The target is a putative transposase from Bacillales.

Target sequence: MYGYKLLAECLWNQYRLKLNHKKSYRLCKALDILQPQRQKRFKHPRKLPENRVITGPNQLWQMDIKYGYVAGRDRHFFVLSIIDVFTRVIVGYYRGSSCEAKHVCQTLWRAISSHSKAQDELPVVRTDNGPQFVSHLFGDMCESWEITHERIPPRTPDLNAFIESFHSLLERDVFGKEEFSTFEEAYAAVDQYMDFYNNRRMHTSLRKMPPVKFSEWVMSLDDRSKFFWPRKNVK

Starting nanobody, numbered sequentially along its chain: QVQLAESGGGLVQPGGSLRLSCSASGGGTIFHNMGWYRQAPGKQRELVASIEPFDDDDTNYADSVKGRFTISRDNVEKRVYLEMNNLKPEDTAVYYCNAATMKRSYWGQGTQVTVSS

The two are predicted to dock like this:
Amino acid sequence: MYGYKLLAECLWNQYRLKLNHKKSYRLCKALDILQPQRQKRFKHPRKLPENRVITGPNQLWQMDIKYGYVAGRDRHFFVLSIIDVFTRVIVGYYRGSSCEAKHVCQTLWRAISSHSKAQDELPVVRTDNGPQFVSHLFGDMCESWEITHERIPPRTPDLNAFIESFHSLLERDVFGKEEFSTFEEAYAAVDQYMDFYNNRRMHTSLRKMPPVKFSEWVMSLDDRSKFFWPRKNVK
Amino acid sequence: QVQLAESGGGLVQPGGSLRLSCSASGGGTIFHNMGWYRQAPGKQRELVASIEPFDDDDTNYADSVKGRFTISRDNVEKRVYLEMNNLKPEDTAVYYCNAATMKRSYWGQGTQVTVSS
């Protein structure tokens, strides 16, 4: 431990650091030697999911990370996906050999920038309790961007069901259909599937439209109440 | 609340170089889209360069400055820089630092850059 007084005595003692004593405090502070007890940062408070009625796009987004496997490298890779609960559009995704909190933050920034306008309310973002989502970096980002972050309680899978359903499709239709020799093959397959899912994969629950087409169509309606989520008799 | 302060402006001859610096307080630059804008007399403020949150390589430049100007960010010192090379008289303007999220936009007071023989 460097005490302020000990370091000040060294500086005052003339050697190479014949600094004025009036400067010694500022030098200690600049060198981070005074050691203000580095406060252990409290984790951001958990906000539990609210019972919400979703009446349009960009109100509630669900986000989660799924692992894939590259057989030719005997290594896993990561896919982060963000789904809009109302339209089922994948509004953003990331794939890479690692998925850190900063990658989650970047992906979310780009998704919001692409899908929300400055005057609109920002989506509520819902996740599980994965390490990236409980990190100080992610929480600080949510505060800075004024995003409401909800974390589901344990053993409540229905609260994140849309992203879980999407990841089941990704597993079935991409990861389960082929073995990948390289990361580049795996990433290309993910990229192609994201485009197919959003733009060409039809869903009965979306009037047999792909998510992007449904999103455009539903926003042209005078009355969207038939598509509110949850429907009547919630739960 | 983010507070921004620019420095490094001044008078320079055509072909010269300047480095603008923007210090930020009240929030980390990593959370914001950081940018430099400029406004010449009688003109609208225009984007010069920007850099995305959480990314040091995803930059955007106005066509008029590509190849001559470079934006960079130091998240530890909470500073944003604009290296300006091969300056031209049309680069003369007040340069403003900007920090933005989807909901908030914060501006510095500006620093004058004058490129004149």

All structures and outcomes here are computed, so every verdict reflects a prediction rather than a measured affinity.

What happens when E52D shortens an acidic side chain in the binder's CDR2 loop? Predicted binding is weaker, and the starting design is kept. Glu52 forms a salt bridge with the target's Arg110, whereas Asp52 rests against the target's Trp109 instead. The charge is unchanged, so the likely problem is reach.

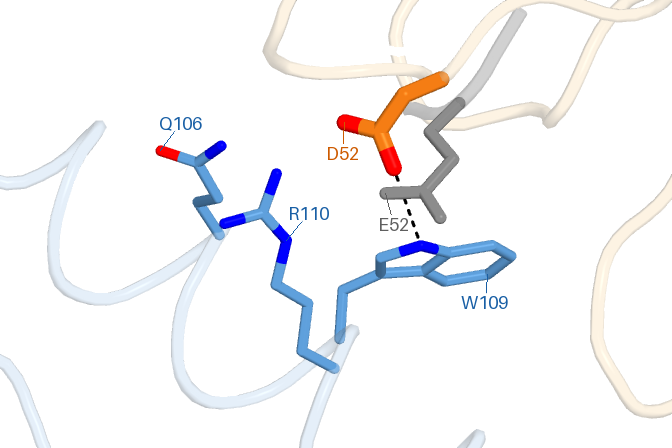
E52D near target Gln106, Trp109 and Arg110, with the old binder overlaid on the new pose, the old side chain gray, the new one orange and target residues blue. Dashes in these pictures mark polar contacts in a single prediction; only those that persist from model to model count as bonds in the text.

How does the neighboring mutation P53V fare? It gives a far poorer predicted binder and is dropped. Pro53 lies against the target's Trp109 and Trp145, but the valine variant cannot be placed reliably on the target, so no contacts are available to explain the loss.

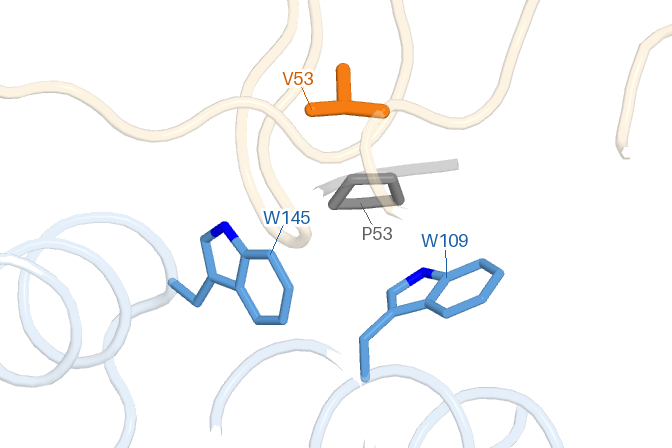
P53V with target Trp109 and Trp145.

What if P53V comes with M102I in CDR3? The pair is predicted to weaken binding relative to the start. Ile102 keeps methionine's contacts with the target's Trp109, Ile112, Leu122 and Trp145, while Val53 finds no stable partner. The binder shifts, and its Ile30 replaces its Phe31 against the target's Asp140 and Met141. Neither mutation is kept.

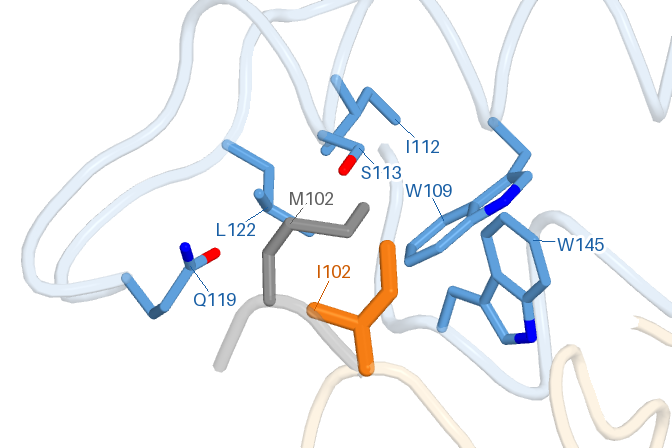
M102I among target Trp109, Ile112, Leu122 and Trp145.

Does T101I, a more hydrophobic side chain in CDR3, help or hurt? It is computed to be unfavorable. Both side chains touch the target's Trp145, but elsewhere the binder's Glu52 loses its salt bridge and its Asn33 leaves the target's Trp109. These losses may outweigh new CDR3 contacts with the target loop around Ala118.

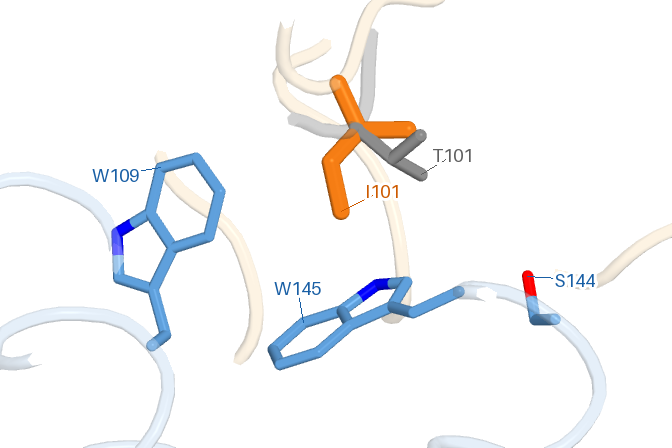
T101I beside target Trp109, Ser144 and Trp145.

What about T101I together with M102P and, in CDR1, H32Y? This is a better predicted binder and becomes the best design so far. The contacts do not explain why. Tyr32 only grazes the target's Ser144, as histidine does, Ile101 stays on the target's Trp145, and Pro102 meets the same hydrophobic residues as methionine. Proline may stiffen CDR3 in a useful shape, but the trial cannot credit any single mutation.

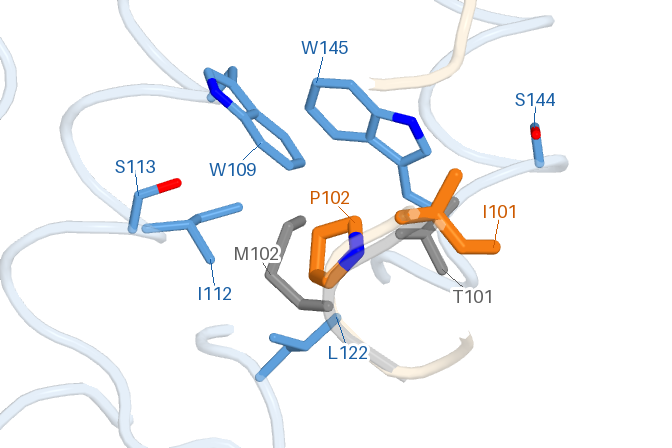
M102P and T101I with target Trp109, Ile112, Leu122 and Trp145.

On this new background, does it matter if K103R exchanges one positive CDR3 residue for another? Predicted binding is stronger, and the mutation is carried forward. Lys103 simply leans on the target's Leu122. Arg103 keeps that contact, adds one with Ala118, and hydrogen bonds to Ser116 and the backbone of Lys117, Ala118 and Asp120, all in the same target loop. Arginine's broad guanidinium group can donate hydrogen bonds in several directions, which probably suits the loop's exposed carbonyls. The binder's Asp55 also gains a hydrogen bond to the target's Gln106.

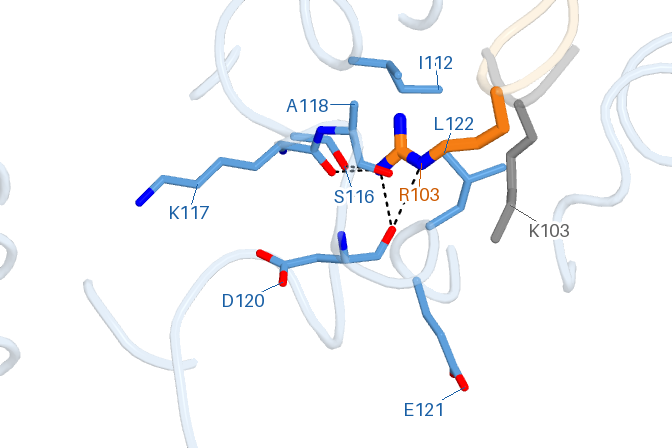
K103R beside target Ser116, Lys117, Ala118, Asp120 and Leu122.

What does a larger aromatic ring in CDR2, F54W, do? It is predicted to weaken binding greatly, so Phe54 stays. Phenylalanine nestles among the target's helical residues Cys105, Gln106, Leu137, Met141 and Trp145. Tryptophan retains only Gln106, suggesting that it is too bulky for this largely hydrophobic pocket.

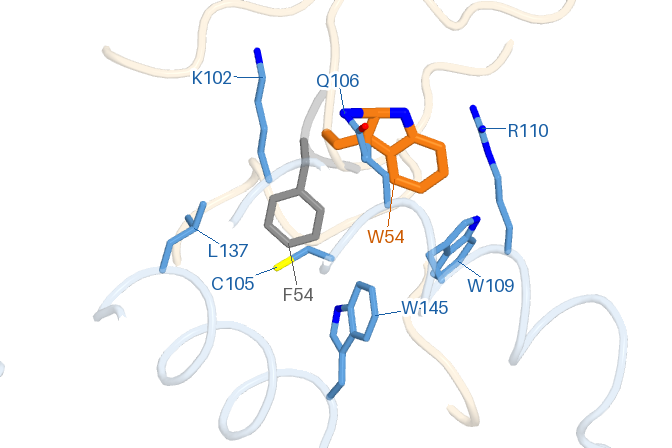
F54W with target Cys105, Gln106, Leu137 and Trp145.

How does CDR3 respond to P102I? The result is a much poorer predicted binder, and proline remains. Of proline's target partners, Trp109, Ile112, Leu122 and Trp145, isoleucine keeps only Ile112, and the binder's Arg103 loses its hydrogen bonds to the target's Ser116 and Lys117. Since Ile102 reaches the whole patch in the earlier trial with P53V, the cause may be loop shape in this background rather than side-chain size.

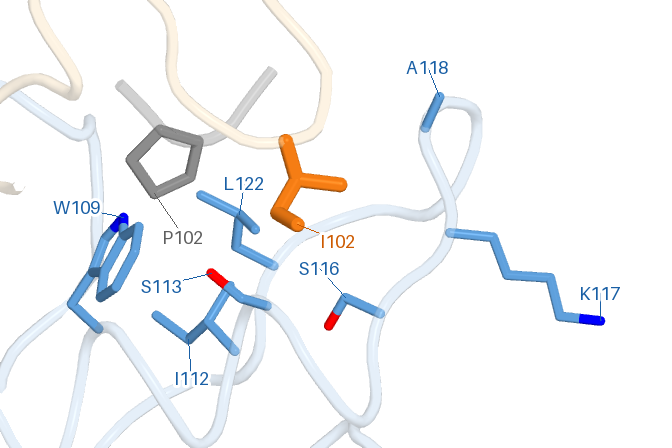
P102I near target Trp109, Ile112, Ser116, Lys117 and Leu122.

What follows from combining E52D and P53V with the reversion I101T? Predicted binding is far weaker, and all are discarded. Asp52 trades the salt bridge to the target's Arg110 for a hydrogen bond to Trp109, Val53 makes no lasting contact, and Thr101 still touches the target's Trp145. The binder shifts, again putting its Ile30 in place of Phe31. The blame cannot be divided among the mutations.

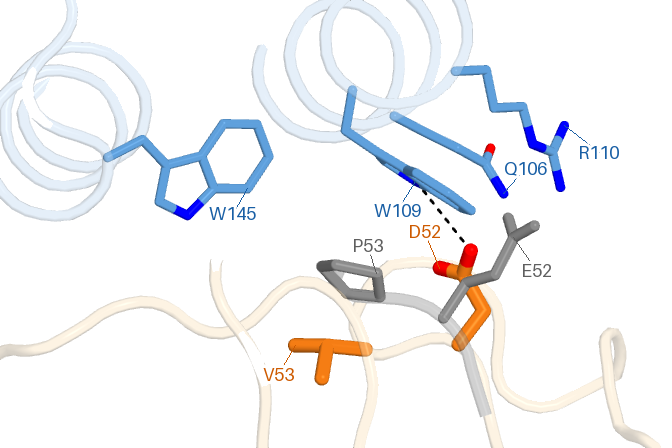
E52D and P53V with target Gln106, Trp109, Arg110 and Trp145.

What is the effect of F31S, which removes an aromatic ring from CDR1? Predicted binding is about the same, so the best design so far stands. Phe31 covers the target's Leu137, Asp140, Met141 and Ser144. Serine gives up that packing but hydrogen bonds to Ser144 and preserves the backbone hydrogen bond to the target's Trp145, which may be compensation enough.

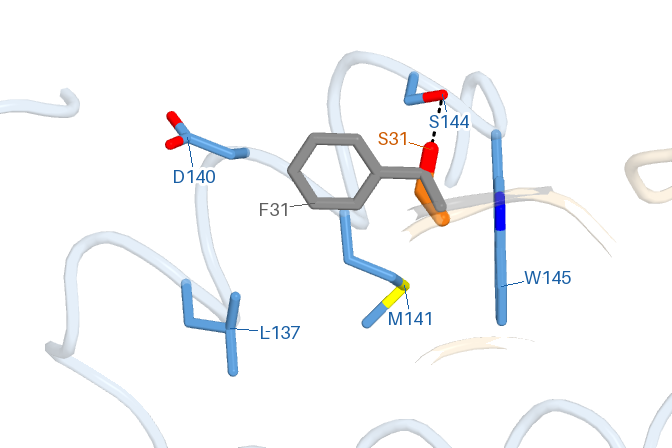
F31S beside target Leu137, Asp140, Met141, Ser144 and Trp145.

And if that ring grows through F31W, alongside P53V and D55G in CDR2? This variant is less likely to bind, by the model, and is set aside. Trp31 keeps most of phenylalanine's contacts, and Val53 now touches the target's Gln106, Trp109 and Trp145. However, Gly55 lacks aspartate's hydrogen bond to Gln106, and the binder's Phe54 loses both its backbone bond to Gln106 and its contact with Trp145. A more flexible CDR2 may seat Phe54 less well, though no mutation is isolated here.

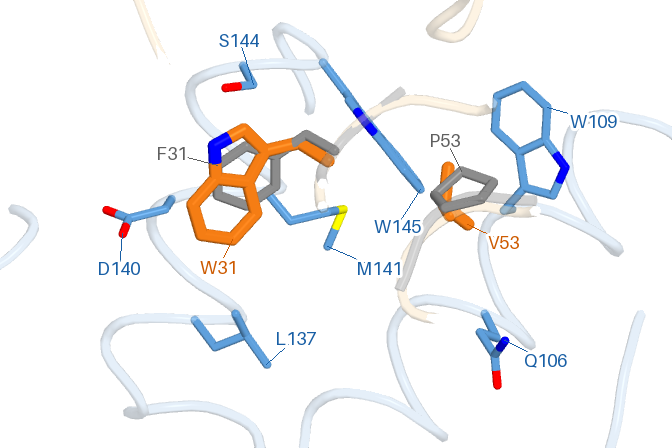
F31W and P53V with target Gln106, Trp109, Leu137, Met141 and Trp145.

What comes of trimming polar side chains with N33T in CDR1 and D55S and D58A in CDR2? Predicted binding is essentially unchanged, and the mutations are not adopted. Asn33's contact with the target's Trp109, Asp55's hydrogen bond to its Gln106 and Asp58's salt bridge with its Arg110 all fade to glancing touches. These interactions seem to add little overall, perhaps because polar groups must shed water to make them.

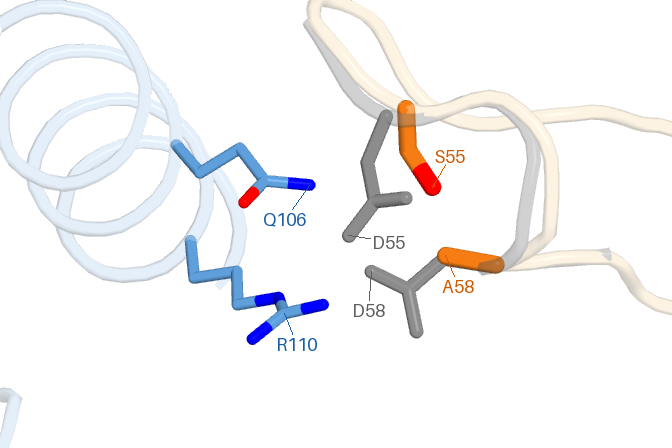
D55S and D58A near target Gln106 and Arg110, with the old binder overlaid on the new pose.

How does an aliphatic side chain in CDR1, F31L, compare? It leaves predicted binding about level, and Phe31 is retained. Leucine still touches the target's Asp140 and Met141 and keeps the backbone bond to Trp145, but no longer lies against Leu137 or Ser144. Together with the serine result, this suggests that binder position 31 is tolerant.

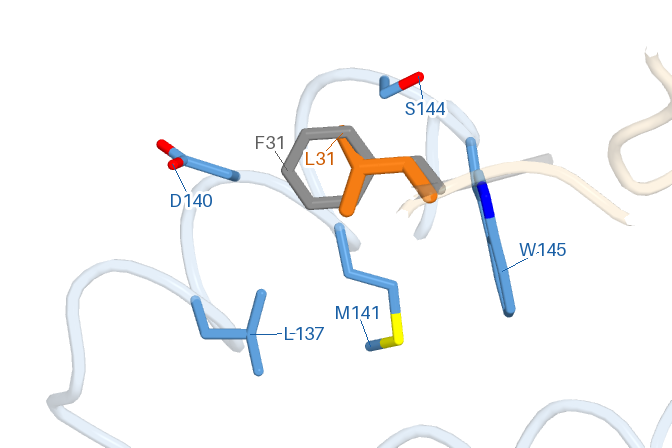
F31L beside target Leu137, Asp140, Met141, Ser144 and Trp145.

What happens when P53V is paired with D55T in CDR2? The combination is predicted to strengthen binding and becomes the best design so far. Neither new side chain explains this directly. Val53 gives up proline's contacts with the target's tryptophans, and Thr55 only brushes the target's His103 and Gln106, without aspartate's hydrogen bond. Meanwhile, the binder's Ile30 settles onto the target's Leu137, Asp140 and Met141 as Phe31 withdraws. A similar exchange occurs in poorer variants, so it cannot be the whole explanation. Thr55 may help the loop accommodate valine, but it is never tested alone.

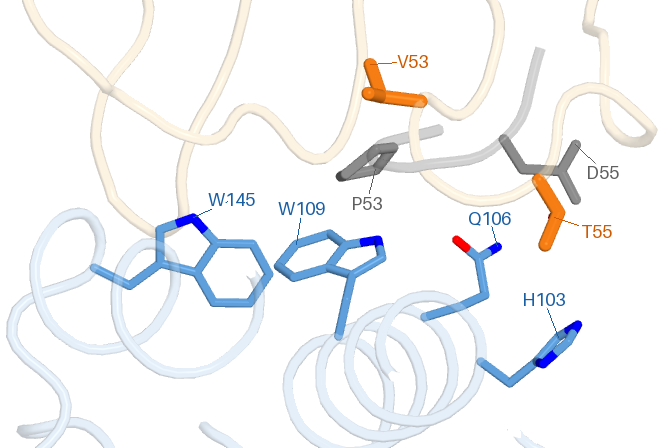
D55T and P53V with target His103, Gln106, Trp109 and Trp145.

With CDR2 altered this way, how does E52D fare? It is computed to be unfavorable, and glutamate stays. Glu52 here has both a salt bridge with the target's Arg110 and a hydrogen bond to its Gln106, while Asp52 holds no consistent contact. Again, aspartate appears too short.

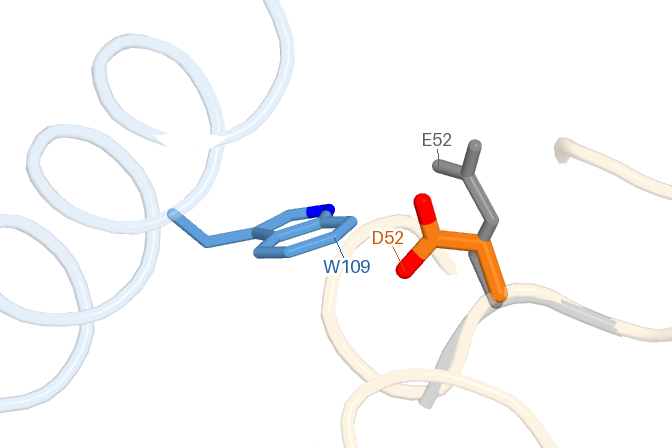
E52D near target Trp109, with the old binder overlaid on the new pose.

The best design overall carries H32Y, P53V, D55T, T101I, M102P and K103R. It is a far better predicted binder than the start, and its interface is modelled with confidence.

Final sequence: QVQLAESGGGLVQPGGSLRLSCSASGGGTIFYNMGWYRQAPGKQRELVASIEVFTDDDTNYADSVKGRFTISRDNVEKRVYLEMNNLKPEDTAVYYCNAAIPRRSYWGQGTQVTVSS

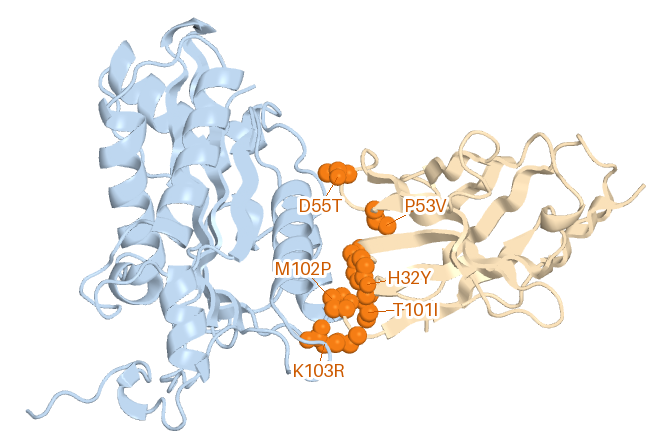
The final complex, with the target pale blue, the binder pale orange and side chains that differ from the start as orange spheres.

Against this target, the predictions favor hydrophobic coverage of the helices, flanked by long polar side chains. The binder's Phe54 fills the pocket by the target's Cys105 and Met141, and its Ile30 covers the patch around Leu137 while making backbone hydrogen bonds to Ser144 and Trp145. The binder's Tyr32, Ile101 and Pro102, introduced together, gather around Trp145, with Tyr32 and Pro102 also reaching the target's Trp109. The favored polar anchors are glutamate at binder position 52, for the target's Arg110, and arginine at 103, for the target loop from Ser116 to Asp120.

Binder positions 31, 33, 55 and 58 appear more forgiving. The predictions argue against shortening Glu52 to aspartate, enlarging Phe54 to tryptophan or replacing Pro102 with isoleucine, and they favor valine at 53 only in the design that also has threonine at 55.